# Side-chain swaps in a minibinder against hyperosmotically inducible protein

The target is hyperosmotically inducible protein from Bacillota.

Target sequence: MDQTELKAAVEALLARDKNLRGYGIRVNVDRNTVYLTGVVDTLSEKEYLAALVSALPGVDRVVPDIAISTDGAINDGAVLAEVAEELQVAGVDPKHIGARVKDGVVTLIGRTDDPAELAAAREAAAKARGVKGVTAAVRLQRGNRETLAAIFHRQVKNDREEGKD

Starting binder: RRRDRRRDRRRDEKRRLRLRLLVDYFKEMNKVFDENGYDPDEYDKVEDELSEKADEFFEKLKEID

In silico complex, binder last:
């Protein structure tokens, strides 16, 4: 695919994506490298944009020169409130995982024995307005060596309540 | 634009109260960790104090629901 065709394909992809079409993202292509320039509202949107373009046939590399808007001078207290809301919506248990914010960077804190809960918390925090980065300092409790039988036995009990999935 | 001014007063009030409680709870967790030096590998040292804060938070949530 030549550079002109690739650029047009990327521009068409962005123009029809309902989450991205309002941002006016500029596209430049050099060989099979796509350069993206613009501003989006959240870290999750920046990550989504880069992943979407990277998956397009003919794209070898994406350089996302994308800034994240803070709607002016949003402070860390306001960012923490946005993060808390996203964690709640995602169903993250506040007994397990909380958050702190400094300079727009979220640090997830606490303890969980479920790696999927930690992954959900990372994704949720990235959706919050004002978040520029997410790191985790959450203890995973699976340091003890449980036997497969003990793990299986616990899952069988939980599956009776989760069998609706 | 000004979507936060739409009228769903009862539902908005409960949602704002829960969110305020959750933010306050995260701040309490942060205080406990800051006072003891945060280290996820040393979570056990603060577990009882964190559990007390969590219990207080959930009791307040029940009053809203």
């Amino acid at each position: 695919m030549d550079q002109t065709e690739l650029k047009a394909a990327v521009e068409a992809l962005l123009a029809r994506d309902k989450n991205l079409r309002g941002y006016g993202i500029r596209v430049n292509v050099d060989r099979n490298t796509v350069y993206l320039t613009g501003v989006v509202d959240t870290l999750s949107e920046k990550e989504y944009l880069a992943a979407l373009v990277s998956a397009l046939p003919g794209v070898d590399r994406v350089v996302p020169d994308i800034a994240i808007s803070t709607d002016g001078a949003i402070n860390d207290g306001a960012v923490l409130a946005e993060v808390a809301e996203e964690l709640q919506v995602a169903g993250v248990d506040p007994k397990h995982i909380g958050a702190r914010v400094k300079d727009g960077v979220v640090t997830l804190i606490g303890r969980t024995d479920d790696p999927a809960e930690l992954a959900a918390a990372r994704e949720a925090a990235a959706k919050a307005r004002g978040v520029k980065g997410v790191t985790a300092a959450v203890r995973l409790q699976r340091g003890n060596r449980e036997t497969l039988a003990a793990i299986f036995h616990r899952q069988v009990k939980n599956d009776r309540e989760e069998g609706k999935d | 634009r000004r979507r936060d001014r739409r009228r769903d007063r009862r539902r908005d009030e409960k949602r704002r109260l829960r969110l305020r409680l959750l933010v306050d709870y995260f701040k309490e967790m942060n205080k406990v960790f800051d006072e003891n030096g945060y280290d996820p590998d040393e979570y056990d040292k603060v577990e009882d104090e964190l559990s007390e804060k969590a219990d207080e938070f959930f009791e307040k949530l029940k009053e809203i629901d």

All structures and binding outcomes described here are computed predictions, not measurements.

## R5E

Introduced into the binder, R5E leaves the predicted affinity about the same. Position 5, in the binder's first helix, makes no steady target contact as arginine or as glutamate. A salt bridge between binder Arg15 and target Glu85 disappears at no evident cost. The starting design remains the incumbent.

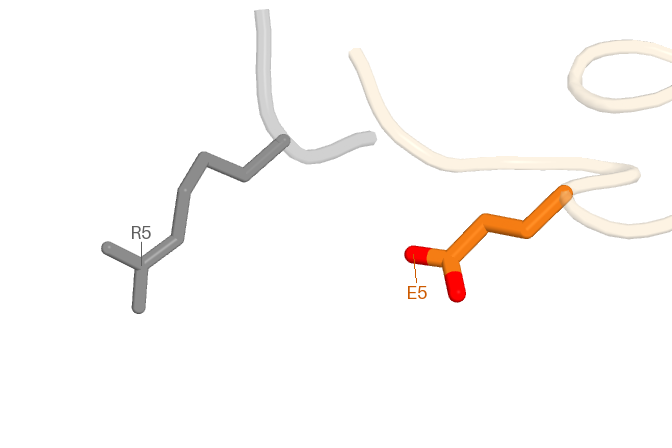
R5E with the old binder laid onto the new pose, the old side chain gray and the new one orange; target residues, blue in close-ups, are too distant to appear. Here and below, any dashes link polar atoms that lie close in one sampled model; some don't hold up in repeat predictions, and the text doesn't count them.

## F26Y/M29W/Y43W

The F26Y/M29W/Y43W design is assessed next, and its modelled binding is on par with the incumbent's. In the first helix, Tyr26 keeps the contacts of Phe26 with target Ala84, Leu87 and Gly98, and trades Ala99 for Leu80. Binder Trp29 adds target Lys95, Ile97 and Gly110 to the Gly98 and Ile109 that methionine covers. In the second helix, Trp43 lies against target Gly110 and Arg111, as tyrosine does.

Losses elsewhere may offset the added packing: binder Pro40 leaves target Ala137, and binder Asp44 loses its salt bridge to target Arg139. The swaps are not kept.

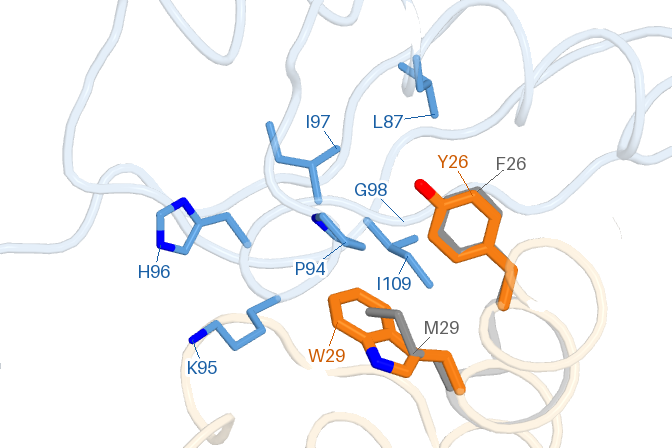
F26Y and M29W with target residues including Leu87, Lys95, Ile97, Gly98 and Ile109.

## D65N

Should D65N be adopted, the target is expected to be held about equally tightly. The binder's last residue has no lasting contact with the target in either form, which probably explains why removing its side-chain charge matters little. The incumbent stands.

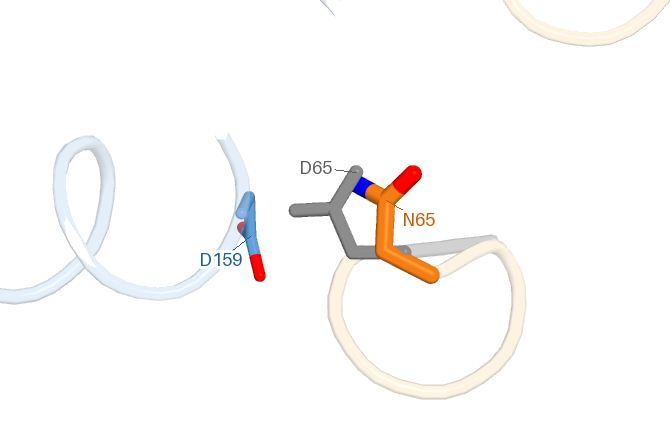
D65N and target Asp159, with the old binder laid onto the new pose.

## F33E/Y38S/F58R

Against the target, the F33E/Y38S/F58R design is predicted to perform worse than the incumbent. In the first helix, Glu33 replaces packing on target Ile109 with salt bridges to Arg111 and Arg139. In the binder's loop, Tyr38 rests on target Ile109 and Ala137 and hydrogen-bonds to the backbone of Gly110 and Ala137, whereas Ser38 only grazes Arg139. In the second helix, Arg58 loses phenylalanine's hold on target Pro94 and Lys95.

Binder Asn30, Pro40 and Tyr43 also lose contacts, although the backbone of binder Gly37 gains a hydrogen bond to target Arg139. The new polar contacts apparently cannot replace the aromatic packing, but no single swap can be blamed. The design is dropped.

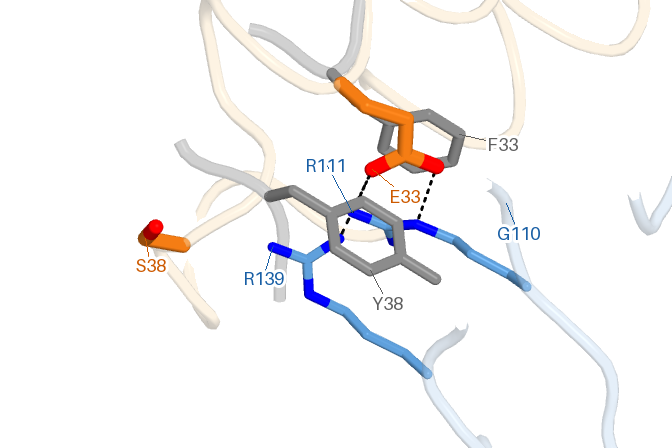
Y38S and F33E with target Gly110, Arg111 and Arg139, the old binder laid onto the new pose.

## Y38W

As for Y38W, the binder is predicted to hold the target much as the incumbent does. Binder Trp38 stays against target Ala137 but gives up Ile109 and tyrosine's hydrogen bonds to the target backbone. Those bonds seem dispensable while a large ring occupies this loop position. The swap is not carried forward.

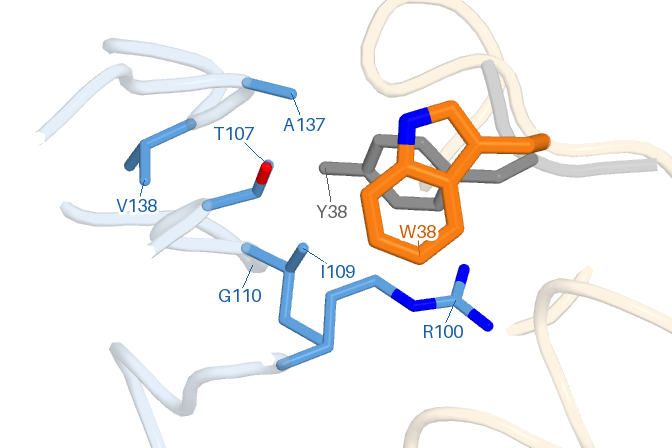
Y38W with target Arg100, Thr107, Ile109, Gly110, Ala137 and Val138.

## F26N/Y38M/E47D

Under F26N/Y38M/E47D, predicted binding is far worse. The binder cannot be placed reliably, so its new contacts are unknown. In the incumbent, Phe26 covers target Ala84, Leu87, Gly98 and Ala99, Tyr38 lies on target Ile109 and Ala137, and Glu47 in the second helix pairs with target Arg111. A small polar asparagine plausibly suits the nonpolar patch poorly, though the lost loop ring and the shorter acid may also contribute. The incumbent is retained.

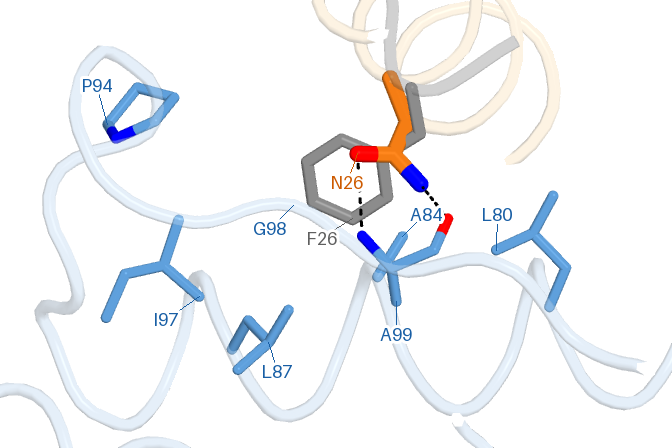
F26N with target residues including Leu80, Ala84, Leu87, Gly98 and Ala99.

## F26Y/M29W/Y38F

Introduced together, F26Y/M29W/Y38F lower the predicted affinity. Binder Tyr26 again exchanges target Ala99 for Leu80. This time binder Trp29 reaches only target Gly98 and Ile109, as methionine does. Binder Phe38 keeps target Ile109 but loses Ala137 and the backbone hydrogen bonds. The design may be shedding contacts without the extra tryptophan packing seen earlier, but the individual effects are not separable here. None of the swaps is kept.

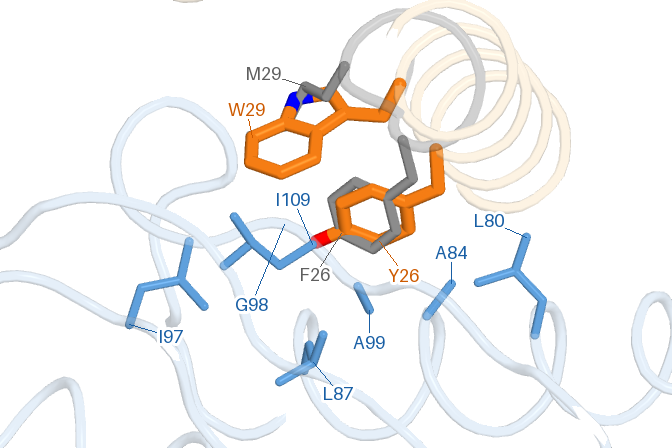
F26Y and M29W with target residues including Leu80, Ala84, Leu87, Gly98 and Ile109.

## F26I

The design assessed here is F26I, and its computed binding is weaker than the incumbent's. Binder Ile26 touches Leu80 and Ala84 on the target helix but no longer reaches Leu87 or the strand residues Gly98 and Ala99. Because this swap is made alone, it suggests that hydrophobicity is not enough: the position appears to need a ring's reach to span helix and strand. Phe26 stays.

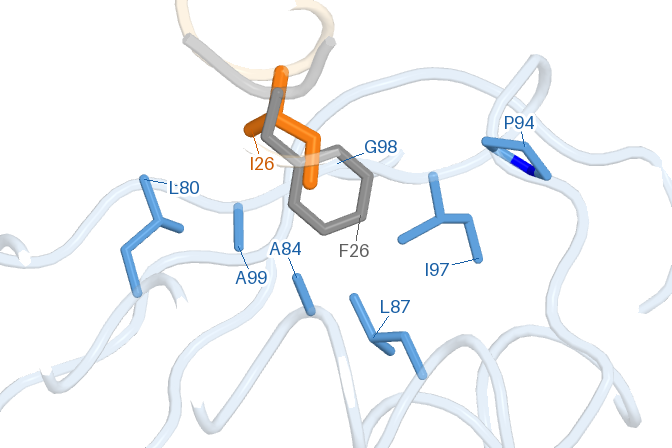
F26I with target residues including Leu80, Ala84, Leu87, Gly98 and Ala99.

## F26Y/E47Q/E52D

Should F26Y/E47Q/E52D be adopted, the target is expected to be held more weakly. Binder Tyr26 once more gains target Leu80 and loses Ala99. The salt bridge from binder Glu47 to target Arg111 gives way to a glancing contact from neutral glutamine. Position 52, also in the second helix, has no steady target contact with either acid. The lost charge pair, the added hydroxyl or both are the likely cause, and the design is set aside.

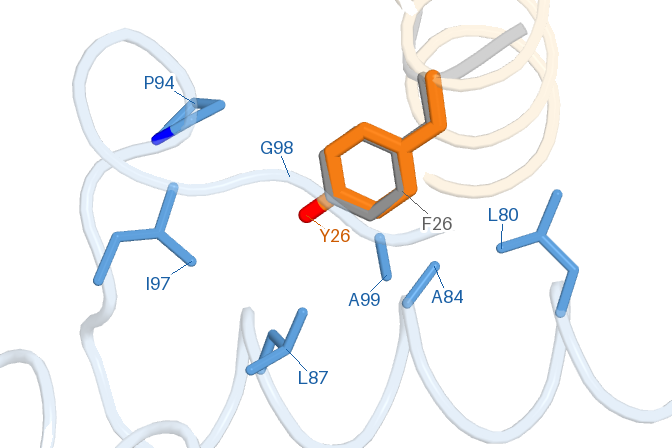
F26Y with target residues including Leu80, Ala84, Leu87, Gly98 and Ala99.

## Y38F

Against the target, the Y38F design is predicted to perform on par with the incumbent. Without the hydroxyl, binder Phe38 makes no hydrogen bonds to the target backbone, but it keeps target Ile109 and Ala137 and adds Arg100 and Thr107. Broader packing may compensate for the lost bonds. Y38F alone therefore does not account for the decline with F26Y/M29W/Y38F. The incumbent is unchanged.

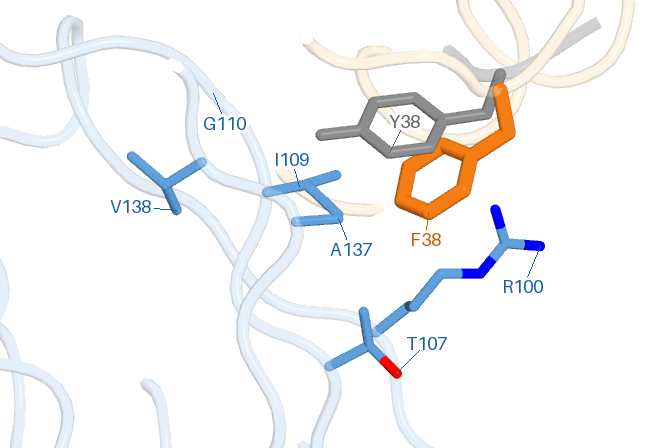
Y38F with target Arg100, Thr107, Ile109, Gly110, Ala137 and Val138.

## F58M

As for F58M, modelled binding is much like the incumbent's. Binder Phe58 sits against Pro94 and Lys95 in a target loop, whereas methionine merely brushes Lys95. Meanwhile, binder Phe26 picks up target Leu80. Either that gain balances the loss or the packing at position 58 contributes little. The swap is not kept.

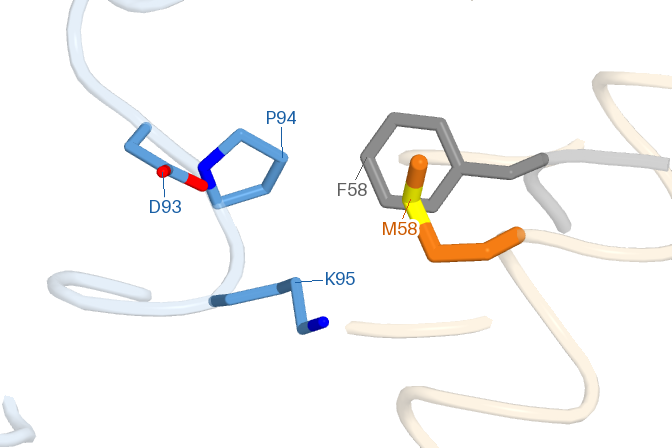
F58M with target Asp93, Pro94 and Lys95.

## D39E

Under D39E, predicted binding is better. Neither aspartate nor glutamate at this binder loop position makes steady contact with the target, so direct contacts do not explain the gain. The neighbouring Pro40 now meets target Thr107 and Ile109, and binder Phe26 reaches target Leu80. In exchange, binder Tyr25 loses its hydrogen bond to the backbone of target Pro94, and binder Lys27 and Tyr38 leave target Leu80 and Ile109, respectively.

The longer acid may let the loop settle differently against the target's strands. This design becomes the incumbent.

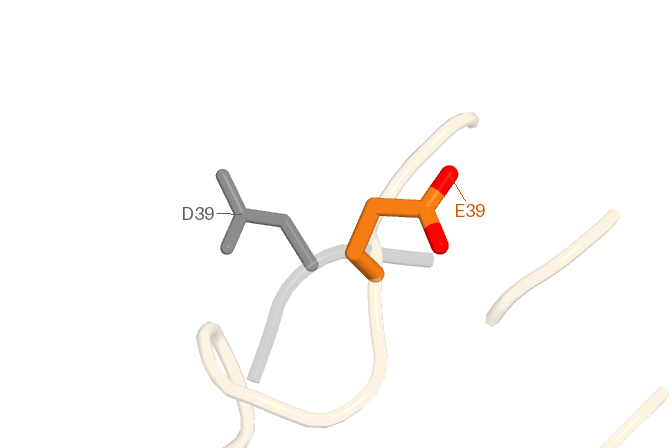
D39E with the old binder laid onto the new pose and no target residue near enough to draw.

## R5E/F57Y/F58Y

Introduced into the new incumbent, R5E/F57Y/F58Y improve the predicted affinity. Binder position 5 still makes no steady contact, and Tyr57 in the second helix rests on target Pro94 as phenylalanine does. Binder Tyr58 leaves target Pro94, keeps Lys95 and forms a hydrogen bond to Asp93. Elsewhere, binder Phe26 gains target Pro94, and binder Ala54 gains target Lys95.

Tyrosine plausibly suits this target loop by offering a ring to the lysine's carbon chain and a hydroxyl to the aspartate. R5E made little difference in the starting design, but neither tyrosine is tested alone, so the credit stays with the set. All three swaps are carried forward with D39E.

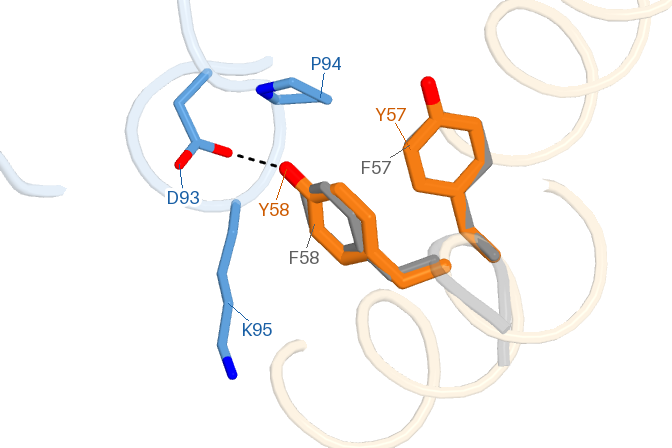
F58Y and F57Y with target Asp93, Pro94 and Lys95.

## F26Y/K31E/E47Q

The F26Y/K31E/E47Q design is assessed next, and its modelled binding is weaker than the incumbent's. Binder Tyr26 keeps most of phenylalanine's contacts but loses target Pro94, and binder Met29 loses target Ala99. Position 31 in the first helix has no lasting target contact with either charge. Binder Gln47 hydrogen-bonds to target Arg111 in place of the salt bridge. Both designs pairing F26Y with E47Q fall behind, which implicates that pair without separating its members. The swaps are discarded.

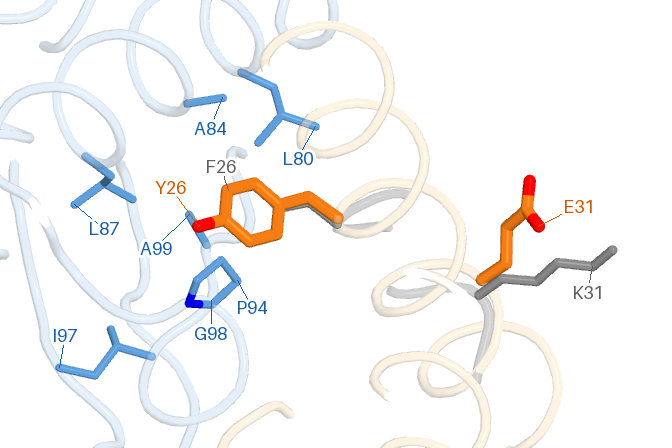
F26Y and K31E with target residues including Leu80, Ala84, Leu87, Pro94 and Ala99.

## S51Y

Should S51Y be adopted, the target is expected to be held about as tightly as before. In the second helix, Ser51 only skims target Lys95, while tyrosine lies against both Lys95 and Arg145. Binder Phe26 loses target Pro94, however, which may cancel the benefit. The incumbent keeps its serine.

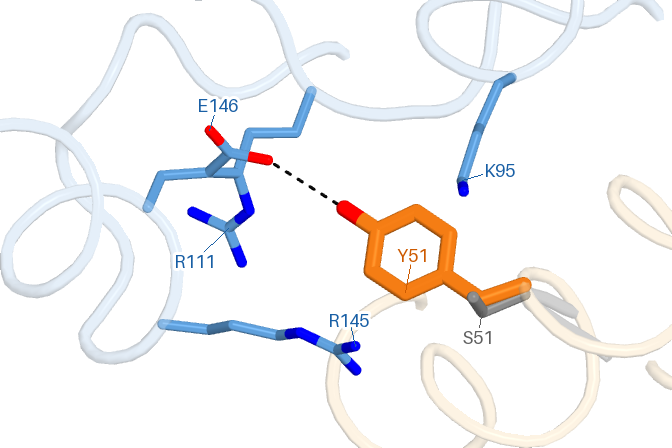
S51Y with target Lys95, Arg111, Arg145 and Glu146.

## V23A/F26Y/Y43W

Against the target, the V23A/F26Y/Y43W design is predicted to perform far worse than the incumbent. No dependable arrangement of the complex emerges, so only the old contacts can be read. Binder Val23 sits on target Ala81, a helical turn from binder Phe26, and binder Tyr43 covers target Ile109 and Gly110. F26Y and Y43W were tolerated earlier, which casts suspicion on trimming the valine. That earlier design also carried M29W and had a different parent, so the inference is tentative. The incumbent stands.

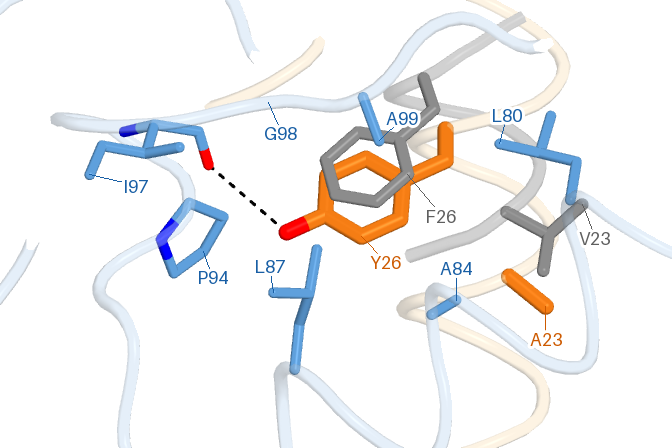
F26Y and V23A with target residues including Leu80, Ala84, Leu87, Pro94 and Gly98.

## The binder with R5E/D39E/F57Y/F58Y

The best design overall carries R5E/D39E/F57Y/F58Y. Its predicted binding is far better than that of the starting design, and its interface is modelled with confidence.

Final binder: RRRDERRDRRRDEKRRLRLRLLVDYFKEMNKVFDENGYEPDEYDKVEDELSEKADEYYEKLKEID

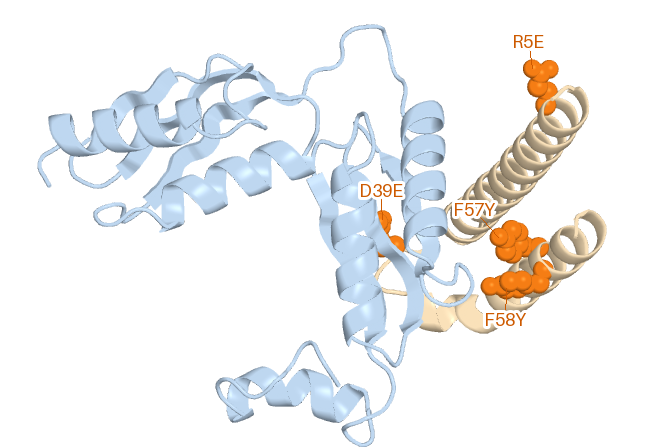
The whole final complex, with the target pale blue, the binder pale orange and the side chains that differ from the start as orange spheres.

## What the target wants from a binder

The predictions favor a nonpolar face on the binder's first helix. Phe26 spans target Leu80, Ala84, Leu87, Pro94, Gly98 and Ala99, flanked by binder Leu19, Leu22, Val23, Met29 and Phe33. Around this face, binder Asn30 hydrogen-bonds to target Ala99 and Arg100, and acids meet the target's basic residues: binder Asp34, Asp44, Glu47 and Asp55 pair with Arg100, Arg139, Arg111 and Lys95, respectively. Most of these roles rest on modelled contacts rather than isolated swaps.

In the binder's loop, the predictions favor glutamate at position 39, probably for an indirect effect, and accept tyrosine, phenylalanine or tryptophan at 38. Beside target Asp93, Pro94 and Lys95, they favor binder Tyr57 and Tyr58, introduced together with Glu5.

The clearest swap to avoid is isoleucine at binder position 26, and tyrosine there appears in no improved design. The predictions also disfavor the combinations that strip several aromatic rings from the binder, neutralize Glu47 or shrink Val23, and they show no gain from simply adding bulk at position 38 or 51.